Engineer: The target is a bacterial HEAT repeat domain-containing protein: MNSIVRKLRKGDLRQKGKSEEVVTDVLKKPQLFRHVVAGILDTEPGVRMRASDAVEKITRLRPGLLHPYKKDFLDVFAMIDQKEVRWHLAQILPRLELTKKERQQVFDILVSFLDDDSRIVKTFAMQGLADIAEVDHSYLPHVVKIVERLMTSGIPAIQSRGKKLLPQLTEARPNPALNRTRRLARRYVYM

The starting design is a 65-residue minibinder: MSSPRSLSSLLDELEYLRYYFGSSSSSSSSSSYGSEYTEEEREIFRELFLDLVREFVRRLERRRR

What is the site like?

Analyst: It is mostly helical. The target's Trp87, Ile120 and Phe124 offer nonpolar surface, surrounded by its positive Arg60, Lys83, Arg119, Arg161 and Lys164. The binder meets it with two helices and their connecting loop. All structures and outcomes here are computed, not measured.

Engineer: The first step makes Pro4Gly, Arg5Met and Ser23Arg in the binder. Only Arg5 has steady contacts, against target Asp117 and near the like-charged Lys83. Is this variant a weaker or stronger partner?

Analyst: Stronger, the prediction says, and it becomes the running best. Met5 lies along target Asp117, Ser118 and Arg119, Arg23 forms a salt bridge with target Glu20, and the pose shifts. Relieving repulsion and adding a charge pair may both contribute.

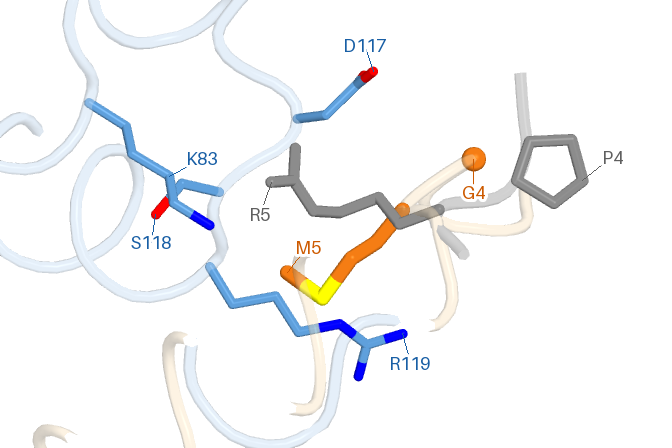
Arg5Met and Pro4Gly near target Lys83, Asp117 and Arg119, with old side chains gray, new ones orange and target residues blue. Only one of the repeated predictions is pictured each time, with dashes for its possible hydrogen bonds; some don't hold up in repeat predictions, and the text doesn't count them.

Engineer: Binder Leu17 rests on target Ile120, while Glu41 pairs with target Arg60 but sits near Glu56. Do Leu17Ala and Glu41Asn help or hurt?

Analyst: They help in the prediction, and both carry forward. Ala17 has no steady contact, and Asn41 hydrogen-bonds to target Gln91. A neutral amide plausibly suits the spot beside an acid, though neither replacement is tested alone.

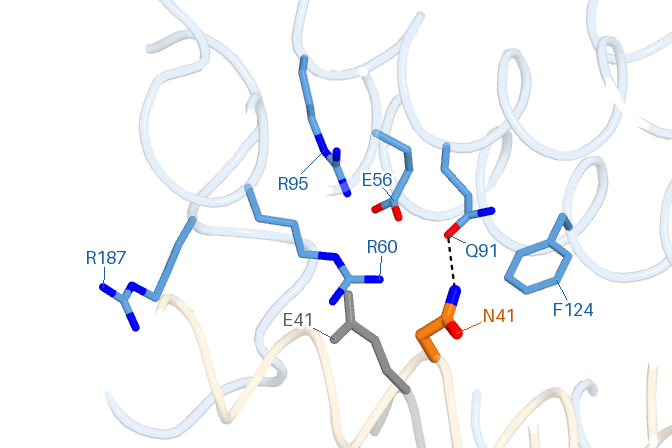
Glu41Asn with target Glu56, Arg60 and Gln91.

Engineer: Binder Met1 has no steady partner, Glu15 touches target Arg14, and Glu47 bridges to target Arg161 and Lys164. Do Met1Arg, Glu15Met and Glu47His reduce the hold?

Analyst: Yes, the predicted hold falls sharply. Met15 keeps its contact and His47 meets target Ala157 and Ser160, but both salt bridges vanish, which is the likeliest cost.

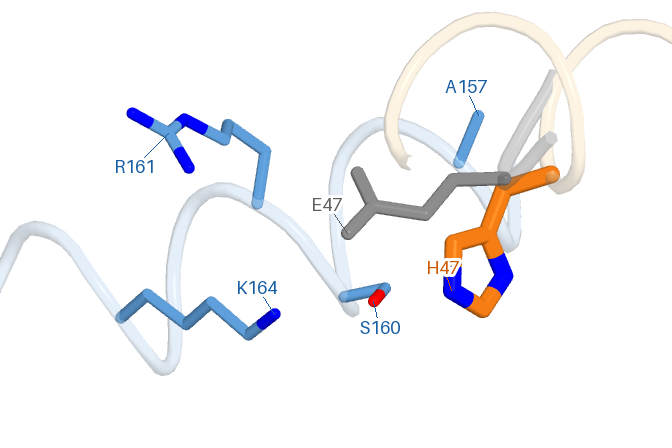
Glu47His with target Ser160, Arg161 and Lys164.

Engineer: Binder Ser9 grazes target Lys83, Glu43 pairs with target Lys164, and Glu47 has its bridges. Do Ser9Pro, Glu43Leu and Glu47Pro make a weaker or stronger partner?

Analyst: Far weaker, as computed, with no reliable placement on the target. Prolines probably disrupt both helices, and the acids facing positive residues are gone too.

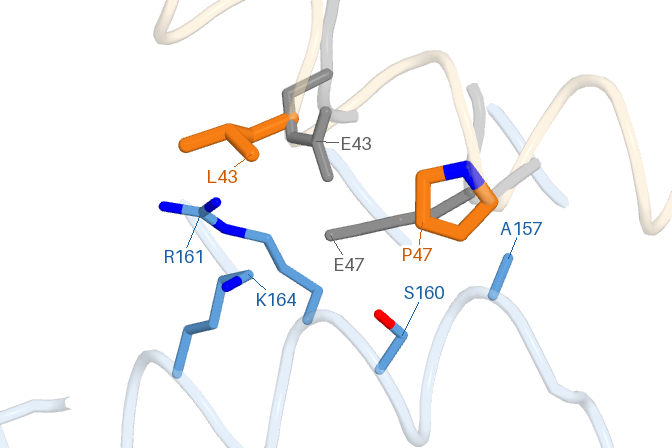
Glu47Pro and Glu43Leu with target Arg161 and Lys164.

Engineer: Binder Ile44 nestles against target Phe124, Gln127 and Arg161, and Glu55 pairs with target Arg119. Do Ile44Tyr and Glu55Trp help or hurt?

Analyst: They hurt badly in the prediction. There is no dependable complex to inspect, but tyrosine may be too large for the space isoleucine fills.

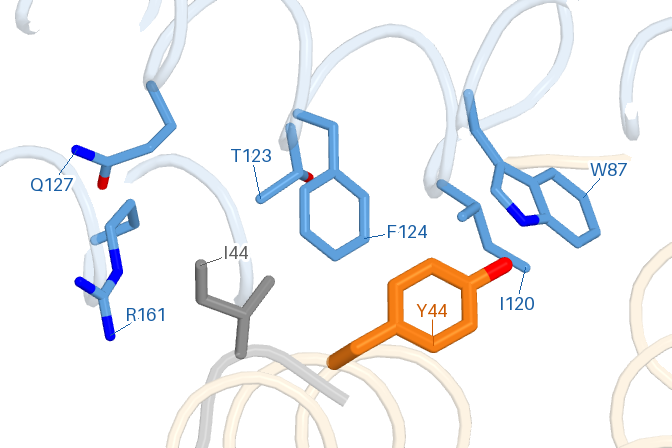
Ile44Tyr, laid onto the earlier design's pose, with target Phe124, Gln127 and Arg161.

Engineer: Binder Glu13 pairs with target Lys83 and hydrogen-bonds to Ser118 and the backbone of Arg119 and Ile120. Glu15 touches target Arg14, and Leu48 sits among target Arg119, Ile120, Thr123 and Ala157. Do Glu13Asp, Glu15Gln and Leu48Tyr loosen the hold?

Analyst: Yes, the modelled hold is greatly reduced, and the binder's position becomes uncertain. Aspartate may fall short of that backbone, while tyrosine may crowd the leucine's niche.

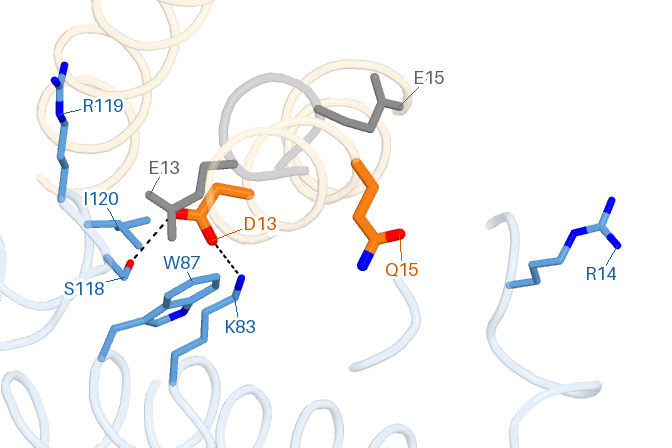
Glu13Asp and Glu15Gln with target Arg14, Lys83 and Ser118.

Engineer: Binder Arg23 pairs with target Glu20, and Leu52 just brushes target Arg119. With Arg23His and Leu52Trp, is the partner weaker or stronger?

Analyst: Much weaker, by prediction, and no convincing arrangement emerges. A shorter, mostly neutral histidine would probably lose the salt bridge, though the bulky tryptophan could also be responsible.

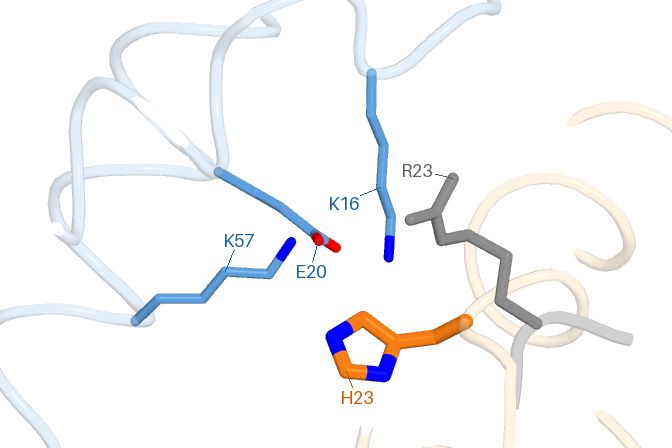
Arg23His with target Lys16 and Glu20.

Engineer: Binder Met1 is free of steady contacts, and Asp12 pairs with target Lys83 near Glu84. Do Met1Gln and Asp12Pro help or hurt?

Analyst: They hurt predicted binding severely. Pro12 only skims target Glu84, the pose shifts, and binder Glu13 loses its bonds to the target backbone. Proline may distort the helix just beside that residue.

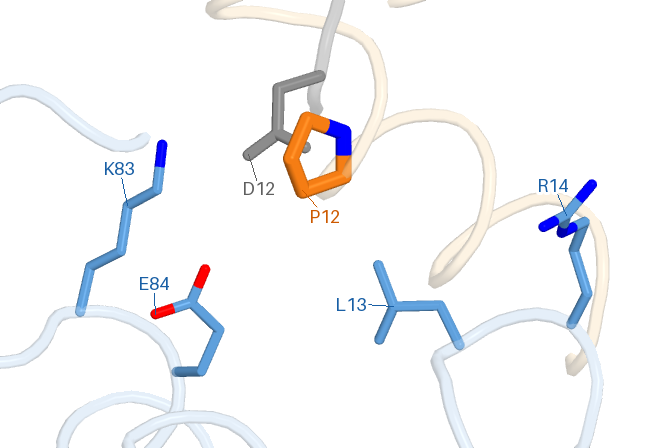
Asp12Pro with target Lys83 and Glu84.

Engineer: Binder Phe45 lies on target Ile120 and Phe124, and Arg46 is near the target's like-charged Lys164. Do Phe45Met and Arg46Pro reduce the hold?

Analyst: Yes, the computed hold drops steeply. Met45 keeps only target Phe124, and Pro46 has no lasting contact. A mid-helix proline and reduced packing likely outweigh any relief from repulsion.

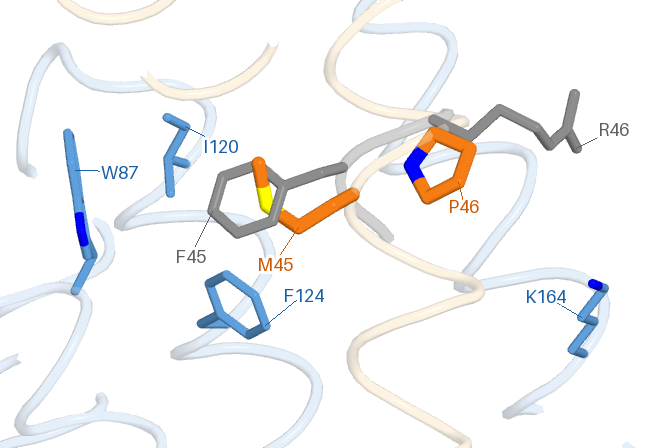
Phe45Met and Arg46Pro with target Ile120, Phe124 and Lys164.

Engineer: Binder Asp12 and Glu13 both pair with target Lys83, and Glu55 with target Arg119. Is the Asp12Tyr, Glu13Asp and Glu55Ala variant weaker or stronger?

Analyst: Weaker, as modelled. Tyr12 hydrogen-bonds to target Glu84, and Ala55 hardly reaches target Arg119. Asp13 keeps target Lys83 and Ser118 but misses the backbone, suggesting that glutamate's length matters. The lost salt bridges may contribute too.

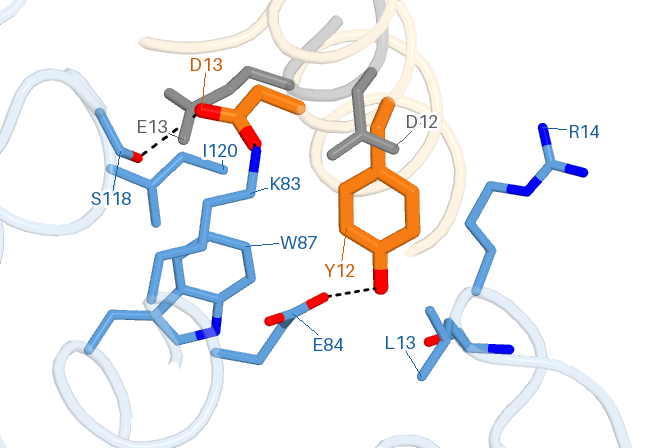
Glu13Asp and Asp12Tyr with target Lys83, Glu84 and Ser118.

Engineer: Binder Leu48 fills its niche by target Ile120, while Asp51 bridges to target Arg119 and touches Pro156 and Ala157. Do Leu48Met and Asp51Ser help or hurt?

Analyst: They are predicted to hurt greatly. Met48 trades target Arg119 and Ala157 for Phe124. Ser51 keeps a hydrogen bond to the backbone of target Ala157 but loses the salt bridge. Either altered shape or missing charge could explain it.

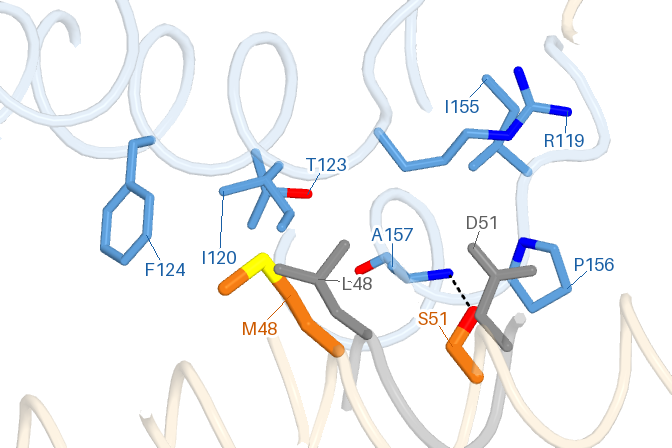
Leu48Met and Asp51Ser with target Arg119, Phe124 and Ala157.

Engineer: Binder Tyr16 contacts target Arg14, Met49, Glu84 and Trp87, and Tyr37 leans on target Arg60. Do Tyr16Gln and Tyr37Gly weaken the hold?

Analyst: No, the predicted hold is about the same, and the running best stays. Gln16 touches only target Trp87, and Gly37 has no steady partner. These rings apparently add less than their contacts suggest.

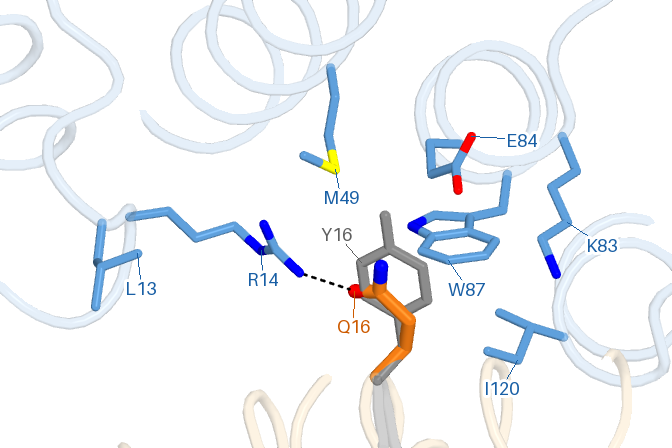
Tyr16Gln with target Arg14, Met49, Glu84 and Trp87.

Engineer: Binder Tyr20 hydrogen-bonds to target Asp53 and His88, Arg23 pairs with target Glu20, and Phe45 covers target Ile120 and Phe124. Do Tyr20Asp, Arg23Glu and Phe45Tyr give a weaker or stronger partner?

Analyst: Far weaker, the prediction indicates. Asp20 pairs with target Lys16 but sits near Asp53, Glu23 loses the bridge, and Tyr45 retains only target Phe124. The new acids probably suit the target's nearby acids poorly.

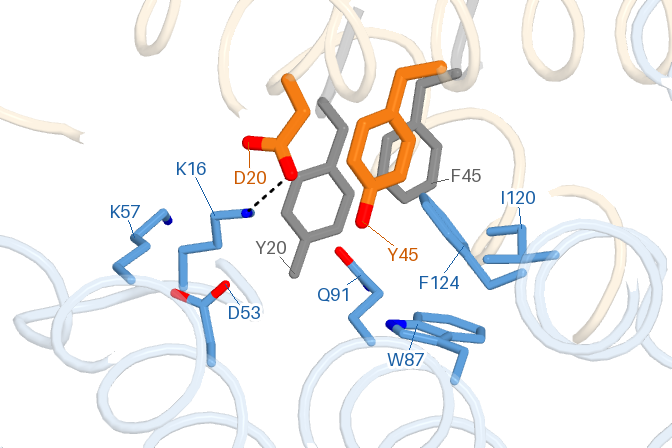
Tyr20Asp and Phe45Tyr with target Lys16, Asp53 and Phe124.

Engineer: Glu36, in the binder's loop, has no steady contact, and Glu55 pairs with target Arg119. Do Glu36Leu and Glu55Ser help or hurt?

Analyst: They help, as computed, giving a new running best. Leu36 lies against target Glu20 and Lys57 and makes a backbone hydrogen bond to Arg60. Binder Tyr37 gains a hydrogen bond to target Glu20, and Ser55 makes one to target Arg119. A better-seated loop may be the reason, but the replacements are not separated.

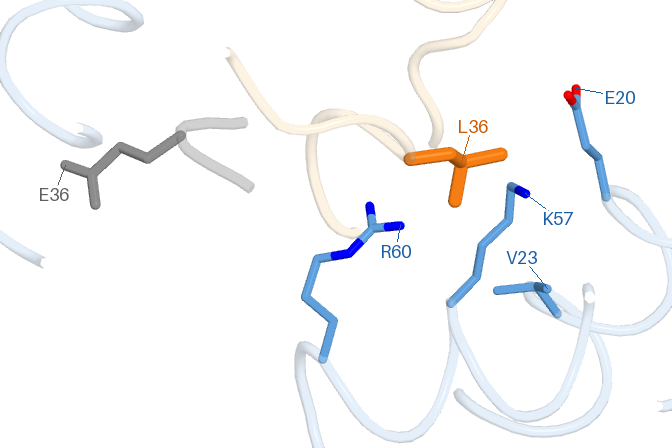
Glu36Leu, with the old binder laid onto the new pose, near target Glu20, Lys57 and Arg60.

Engineer: Binder Glu15 touches target Arg14, Ser31 grazes target Thr24, and Ser55 bonds to target Arg119. Do Glu15Trp, Ser31His and Ser55Glu reduce the hold?

Analyst: Yes, the expected hold is much reduced. Trp15 lies on target Arg14 and Gln15, His31 has no steady contact, and Glu55 regains its salt bridge. Binder Asp12 loses its bridge to target Lys83 and Leu36 leaves target Glu20, but the contacts do not clearly explain so large a drop.

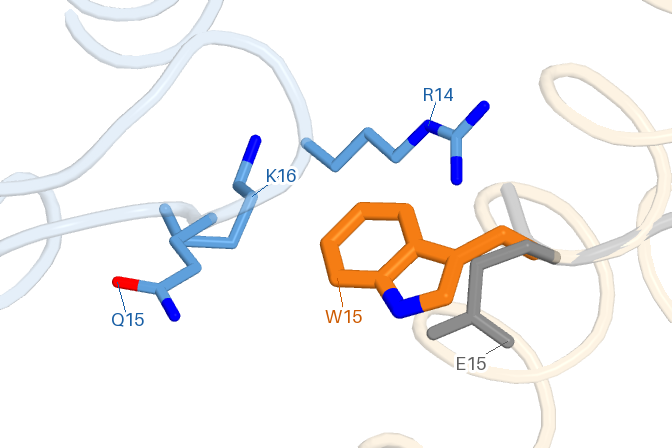
Glu15Trp with target Arg14 and Gln15.

Engineer: Which design is best overall?

Analyst: The one carrying Pro4Gly, Arg5Met, Leu17Ala, Ser23Arg, Glu36Leu, Glu41Asn and Glu55Ser, predicted to bind far better than the start: MSSGMSLSSLLDELEYARYYFGRSSSSSSSSSYGSLYTEENREIFRELFLDLVRSFVRRLERRRR

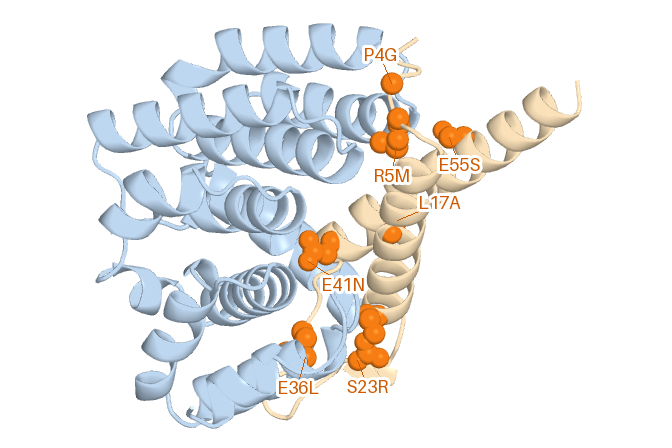
The whole final complex, target pale blue and binder pale orange, with side chains that differ from the start as orange spheres.

Engineer: What does this target want from a binder?

Analyst: Every step combines replacements, so individual roles are inferred. The predictions favor acids facing its positive residues: binder Asp12 and Glu13 at target Lys83, Glu43 and Glu47 at target Arg161 and Lys164, and Asp51 at target Arg119. Position 13 seems to need glutamate's reach to the target backbone. Between these, they favor closely fitted nonpolar side chains, binder Ile44, Phe45 and Leu48, over target Ile120 and Phe124.

Around the edges, they favor binder Arg23 and Leu36 near target Glu20, and neutral residues at 5 and 41. Serine serves at 55 without a salt bridge, and the tyrosines at 16 and 37 appear dispensable in the design where they are replaced. The predictions disfavor prolines within the helices, large rings at 44 and 48, and acids at 20 and 23.